Target, a bacterial BrnT family toxin: MIFEWDEEKNELNKSKHGISFEKATEVFDDPDRVEYFDELHSDEEDRWIVIGYAGDILFVVFTERESGNVTRLISARRATAYERREYYGNN

Starting nanobody: QVQLAETGGGLVQPGGARTLSCAASESILSMKAMGWYRQAPGKPRELVAEILSNGQIYYGDSLKGRFTISRDNAANTVNLQMNNLAPEDTALYYCNAFVKRNGVLTDYWGQGTQVTVSS

Predicted complex (target, then binder):
Amino acid sequence: MIFEWDEEKNELNKSKHGISFEKATEVFDDPDRVEYFDELHSDEEDRWIVIGYAGDILFVVFTERESGNVTRLISARRATAYERREYYGNN
Amino acid sequence: QVQLAETGGGLVQPGGARTLSCAASESILSMKAMGWYRQAPGKPRELVAEILSNGQIYYGDSLKGRFTISRDNAANTVNLQMNNLAPEDTALYYCNAFVKRNGVLTDYWGQGTQVTVSS
Repeated sequence: MIFEWDEEKNELNKSKHGISFEKATEVFDDPDRVEYFDELHSDEEDRWIVIGYAGDILFVVFTERESGNVTRLISARRATAYERREYYGNN
Repeated sequence: QVQLAETGGGLVQPGGARTLSCAASESILSMKAMGWYRQAPGKPRELVAEILSNGQIYYGDSLKGRFTISRDNAANTVNLQMNNLAPEDTALYYCNAFVKRNGVLTDYWGQGTQVTVSS
């Protein structure tokens, strides 16, 4: 899987959430991850959410590029208690 | 129906310690998650601590380092050890169990136990 992101957004994400996009890519190696469509933010480009483990349970927003060959990270943060229930309630 | 019974609440001096216990009417090994929440007057209910079925533990952000959650499989209880208590810890503490049964996800709540830290 090939990942990309805007480096300026990565720096902002580290400042705001304490999580690098490099670290956030690890959620895609989690076989128990939960992915779903982000209907609220999919106006001009389809956006997806993954909830998965990378040292903690993370909430990562991404889009697909190059016909699904490239995964573009948009934001990453720790999952809330409610979002963790999506993760462990479905597994 | 899962029934949860909290014990261990009461009045405590600042800097003191207290252990809350939650007894479950069904095996705690079958729960997806168990934990403790609290609600102070005029505030929303907030996570204190939870244990997931895989053993992972999460604490509320303002509580880490002072509180410890554990499971006692022999007693079928989930316990919350609270140390160095302060007046801002005064709240009604609820036990919670998150259960998947016949494909349905359900939260069960205890009646709550009051912890009051005198100022």

The site comprises the target's helical residues A81, R84, R85, Y88, G89 and N90, strand residues Y53 and I57, and loop residues D56 and N91. Numbering is sequential along each chain, not by an antibody scheme. All structures and binding changes here are computed, not measured. Each variant alters the nanobody template, the best design so far. The starting template has no reliably predicted pose.

## Variant 1

What do L to Y at position 52 and Y to K at position 58, both in CDR2, do?

The variant ranks worse. Neither it nor the template docks convincingly, so contacts cannot explain why.

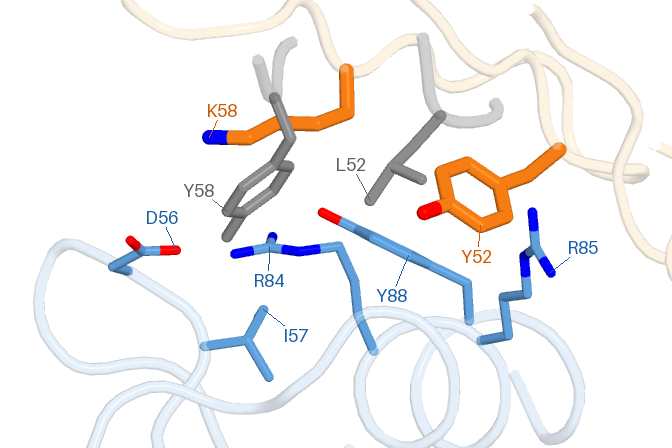
Substitutions L to Y at 52 and Y to K at 58 near target I57, R84 and Y88, with old side chains gray, new ones orange and target residues blue. Dashes in these pictures mark polar contacts in a single prediction; the text follows the consensus of the predictions, so the two can differ.

## Variant 2

What about L to Q at position 105 and D to N at position 107, in CDR3?

Predicted affinity falls. CDR3 loses a hydrophobic side chain and a charge, but there is still no dependable pose to interpret.

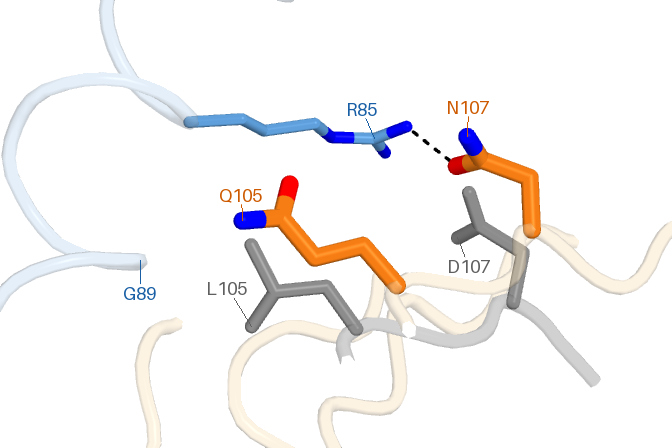
L to Q at 105 and D to N at 107, with target R85 and G89.

## Variant 3

How does CDR2 take L to A at position 52 and Q to L at position 56?

The variant scores above the template and replaces it. A credible pose emerges, with A52 against target Y88 and L56 against target Y53. The small alanine may make room for one ring while leucine covers the other.

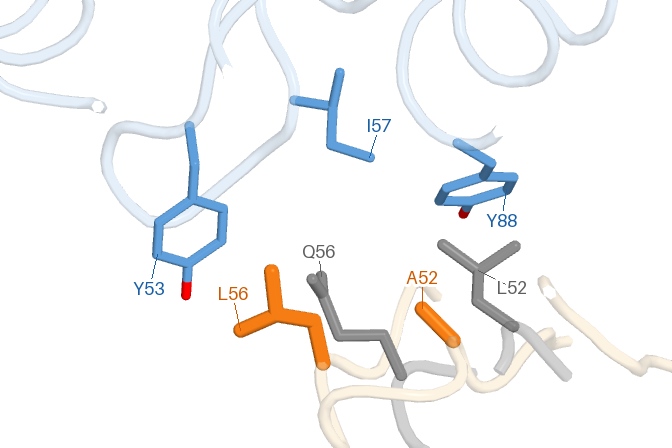
L to A at 52 and Q to L at 56, with target Y53, I57 and Y88.

## Variant 4

What follows from Y to D at position 58 and Y to F at position 59?

Predicted affinity falls sharply, and the pose becomes uncertain. In the template, Y58 touches target D56, I57, R78 and R84 and hydrogen-bonds to R78 and the A79 backbone. A short aspartate probably cannot fill that space. Binder Y59 bonds to target R78 through its backbone, which phenylalanine retains.

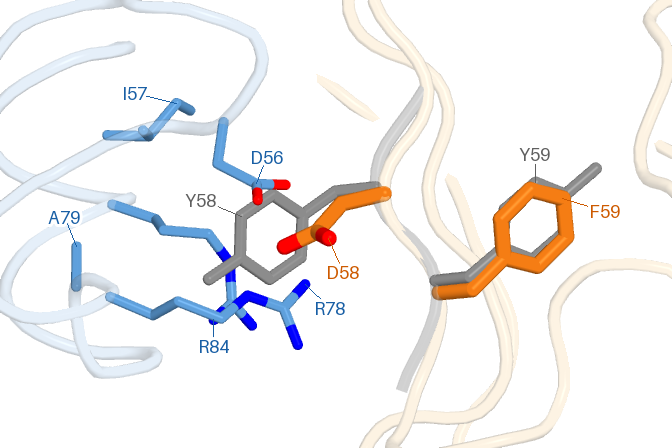
Y to D at 58 and Y to F at 59, overlaid on the template's pose near target D56, I57 and R78.

## Variant 5

How does CDR3 respond to K to S at position 100 and D to G at position 107?

It ranks far worse, with no settled pose. The template's K100 hydrogen-bonds to the backbone of target G89, and its D107 forms a salt bridge with target R85. Serine has less reach and glycine no charge, so either could be responsible.

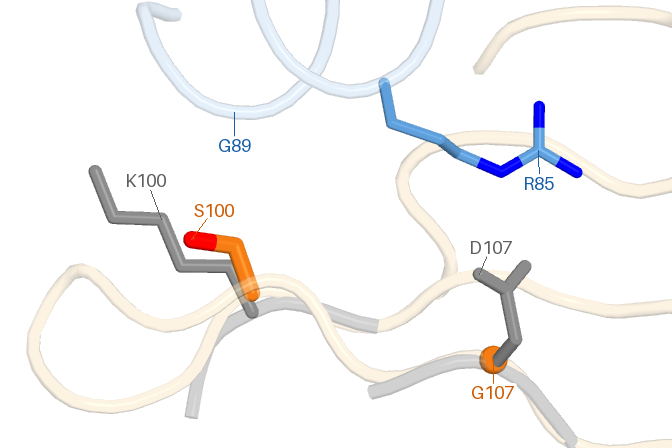
K to S at 100 and D to G at 107, overlaid on the template's pose near target R85 and G89.

## Variant 6

What happens with Y to F at position 59 and F to P at position 98?

The ranking is about level, and the template stays. F59 keeps the backbone bond to target R78, which points to position 58 in variant 4. P98 holds the contact with target R85 but loses Y88, while new binder contacts with target N91 may compensate.

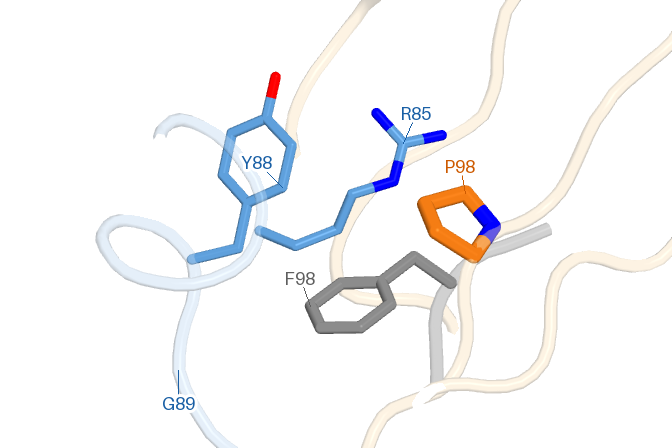
F to P at 98, with target R85, Y88 and G89.

## Variant 7

What do L to K at position 56 and Y to F at position 58 bring?

Predicted affinity barely moves, so neither is adopted. K56 still lies against target Y53 and adds a hydrogen bond to Y87. F58 gives up the tyrosine's hydrogen bonds but meets target Y53, D56, I57 and Y88, suggesting that the ring matters more than the hydroxyl.

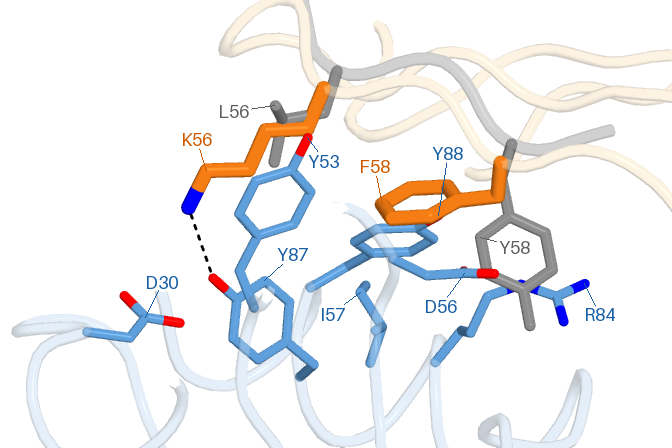
L to K at 56 and Y to F at 58, with target Y53, I57, Y87 and Y88.

## Variant 8

How do Y to Q at position 58 and D to A at position 107 fare?

The variant scores far below the template and cannot be placed reliably. It removes both the ring beside target I57 and the charge paired with target R85, and their costs cannot be separated.

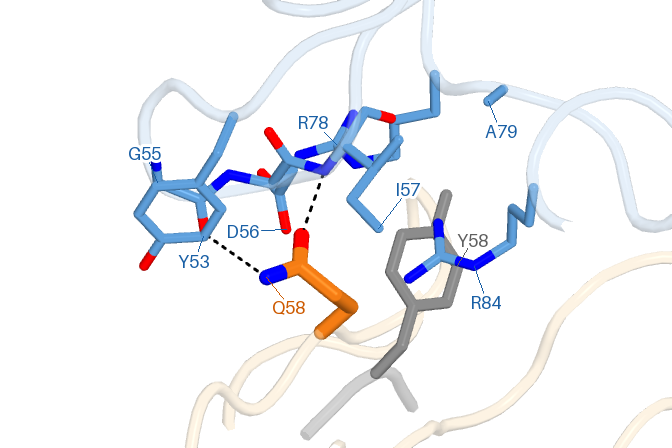
Y to Q at 58, with target D56, I57, R78 and R84.

## Variant 9

What about A to L at position 33, in CDR1, with Y to F at position 58?

Predicted affinity rises greatly, and this becomes the template. Where A33 reaches only target Y88, L33 also reaches R85. F58 exchanges the tyrosine's hydrogen bonds for a seat against target I57, R84 and Y88, and binder N54 gains a hydrogen bond to that same Y88. Fuller nonpolar packing around this ring plausibly explains the pair's gain.

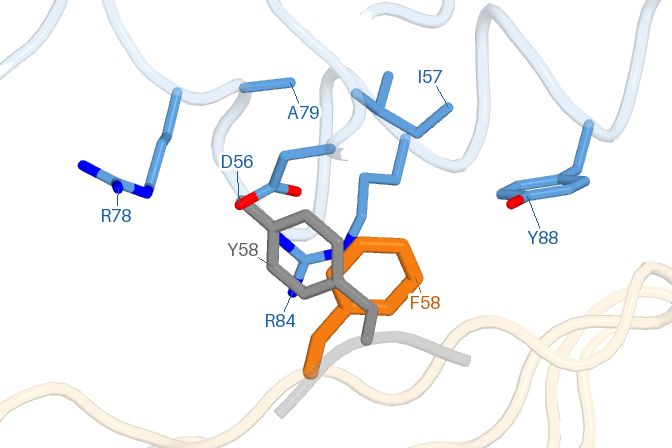
Y to F at 58, with target I57, R84 and Y88.

## Variant 10

What comes of E to V at position 50, in CDR2, and L to I at position 105?

The variant ranks far worse and loses its defined pose. The template's E50 forms salt bridges with target R84 and R85, which valine cannot do. That seems a bigger disruption than reshaping the side chain beside target G89.

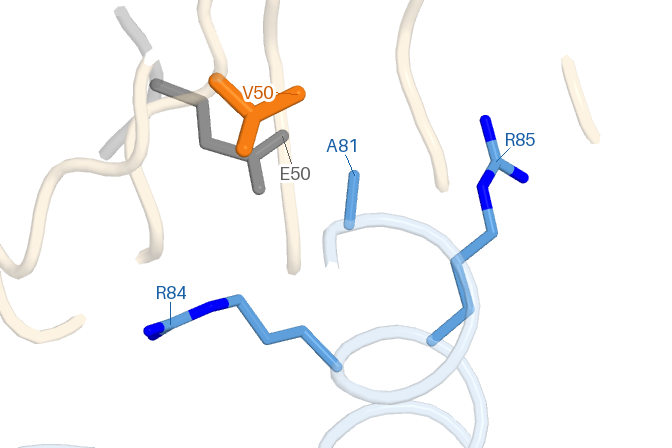
E to V at 50, with target A81, R84 and R85.

## Variant 11

How do S to K at position 53 and F to Y at position 98 compare with the template?

They come out behind in the prediction. Binder S53 only grazes target Y88, and K53 finds no consistent partner. Y98 stays against target R85 and bonds to its backbone, but leaves G89. Binder K100 also loses its hydrogen bond to G89, perhaps loosening CDR3.

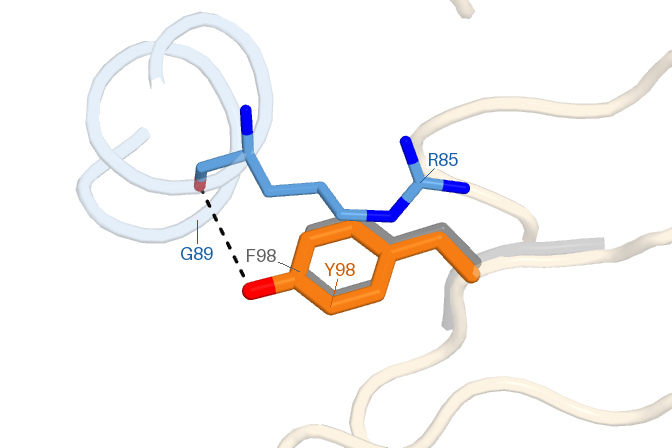
F to Y at 98, with target R85 and G89.

## Variant 12

What do F to S at position 98 and L to T at position 105 do?

Predicted affinity falls steeply, leaving no trustworthy pose. The template's F98 covers target R85 and G89, and its L105 also meets G89. Making both smaller and polar may strip away too much packing.

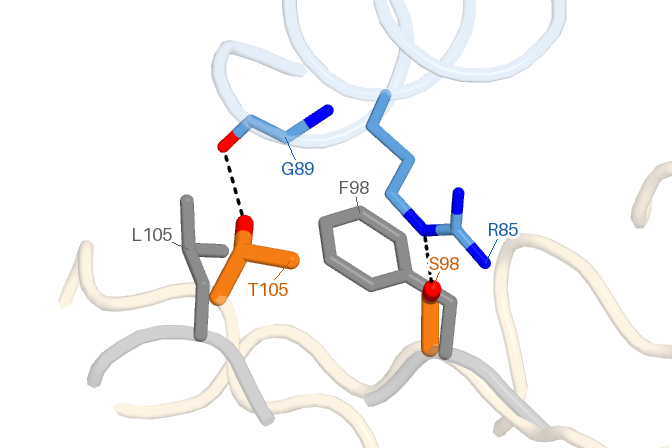
F to S at 98 and L to T at 105, with target R85 and G89.

## Variant 13

What happens with F to P at position 58 and F to Y at position 98?

The variant scores far below the template, and its placement is unclear. Proline removes the ring against target I57, R84 and Y88 and may distort the backbone. Y98 accompanies a milder loss in variant 11, making P58 the stronger suspect.

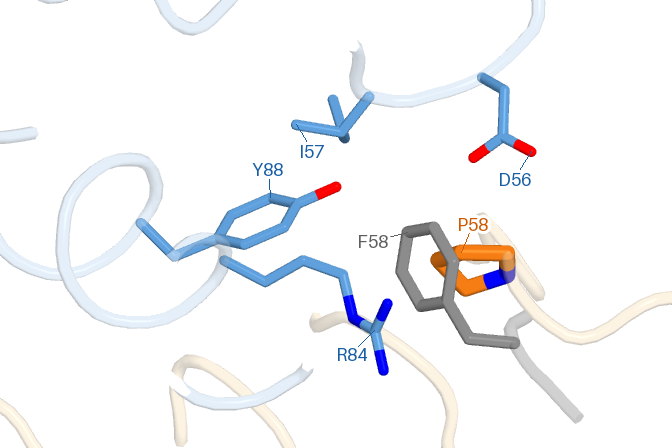
F to P at 58, overlaid on the template's pose near target I57, R84 and Y88.

## Variant 14

What follows from F to Y at position 58 and N to A at position 96, in CDR3?

It ranks far worse. Y58 hydrogen-bonds to target D56 and keeps R84, but leaves I57 and Y88. A96 cannot make the asparagine's hydrogen bond to target R85, and binder D107's salt bridge to R85 also disappears. Either disturbance could account for the drop.

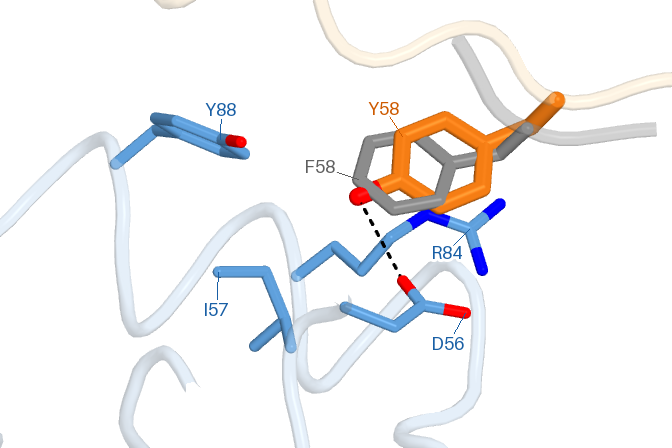
F to Y at 58, with target D56, I57, R84 and Y88.

## Variant 15

How does CDR2 handle L to P at position 56 and F to N at position 58?

The variant comes out far behind in the prediction. P56 keeps target Y53 but loses I57. N58 keeps target R84 and bonds to R78, but loses I57 and Y88. Binder E50's salt bridge to target R85 also breaks. The new hydrogen bond appears a poor trade for the packing.

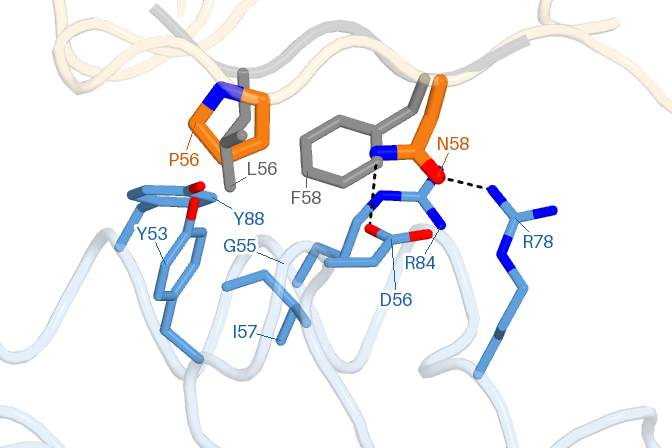
L to P at 56 and F to N at 58, with target Y53, I57, R78 and Y88.

## Variant 16

What about N to D at position 54 and L to T at position 105?

Predicted affinity rises, and both are carried forward. D54 keeps the asparagine's hydrogen bond and packing with target Y88, and T105 stays against target G89. Binder K100 adds packing on G89, while binder K32 leaves Y88. These shifts hardly explain the gain, though a carboxylate may accept the tyrosine's hydrogen bond more strongly. Threonine's tolerance here points toward S98 in variant 12.

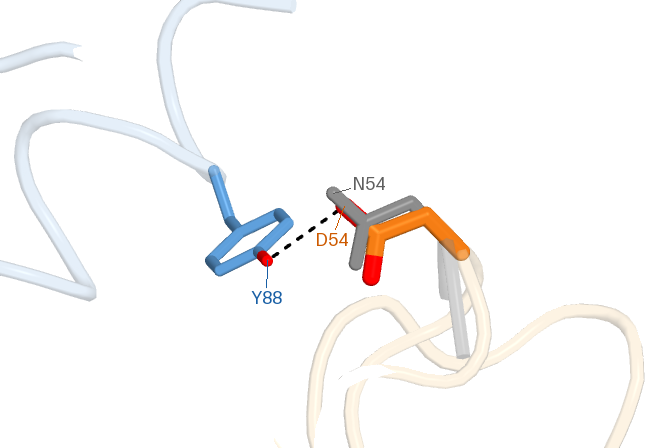
N to D at 54, with target Y88.

## Variant 17

What do L to S at position 33 and L to K at position 56 bring?

The variant ranks far worse and no longer docks reliably. The template's L33 lies against target R85 and Y88, and its L56 against target Y53 and I57. Lysine is tolerated in variant 7, so the small, polar serine is the likelier cause, although the template has since changed.

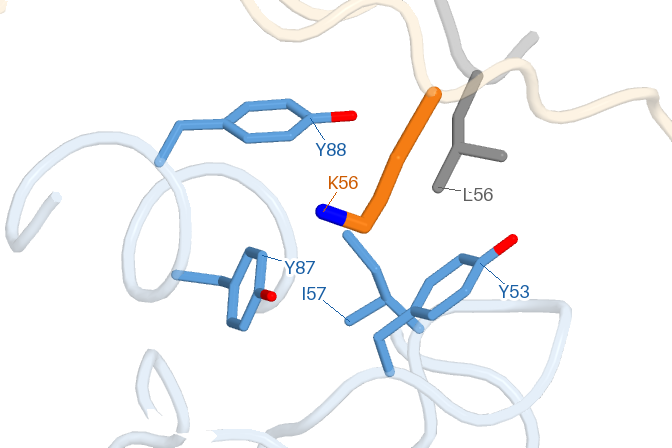
L to K at 56, with target Y53, I57, Y87 and Y88.

## Variant 18

How do L to F at position 33 and T to Q at position 105 fare?

Predicted affinity falls sharply. F33 adds target R84 to the leucine's contacts with R85 and Y88, and Q105 adds a hydrogen bond to the target's G89 backbone. However, binder framework residue Y37 loses its hydrogen bond to R85. The contacts do not clearly explain so large a drop, though crowding is possible.

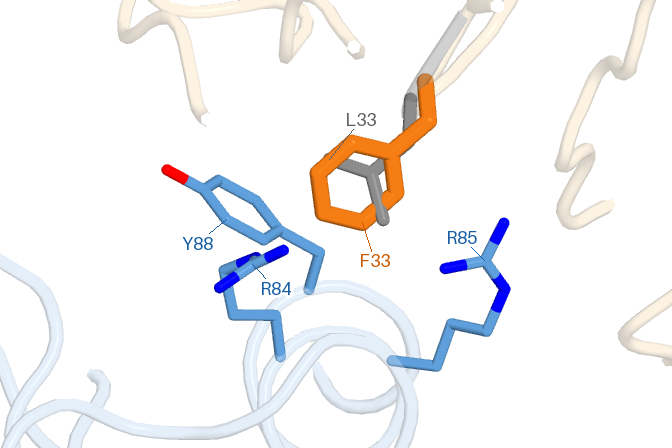
L to F at 33, with target R84, R85 and Y88.

## What this target wants

The best design is variant 16, which ranks far better than the start and has a confidently predicted interface. It carries the new residues L33, A52, D54, L56, F58 and T105.

Final sequence: QVQLAETGGGLVQPGGARTLSCAASESILSMKLMGWYRQAPGKPRELVAEIASDGLIFYGDSLKGRFTISRDNAANTVNLQMNNLAPEDTALYYCNAFVKRNGVTTDYWGQGTQVTVSS

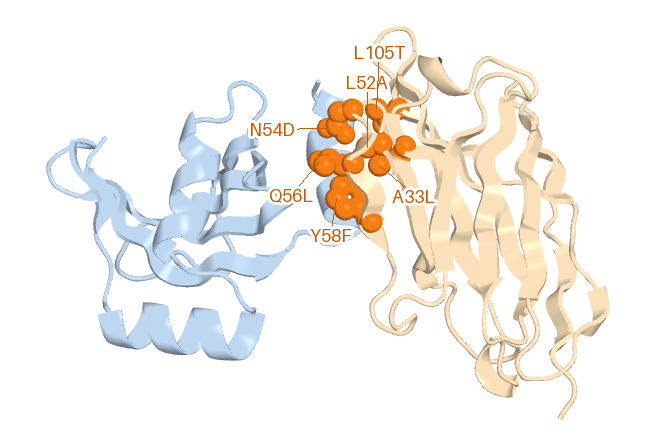
The final complex, with the target pale blue, the binder pale orange and side chains that differ from the start as orange spheres.

The predictions favor nonpolar packing around target Y88, Y53 and I57: a small alanine at binder position 52, leucines at 33 and 56, and phenylalanine at 58. Aspartate at 54 supplies a hydrogen bond to target Y88.

They also favor acidic and polar partners for the target's arginines. Binder E50 pairs with target R84 and R85, while binder D107, N96 and Y37 converge on R85. Binder F98, K100 and T105 cover target G89, and binder K32 bonds to the backbone of target N91.

The modelled losses argue against removing the ring at 58, the acids at 50 and 107 or the amide at 96. They also caution against serine or phenylalanine at 33, and serine or tyrosine at 98. Because every variant pairs two substitutions, these single-position preferences remain inferences.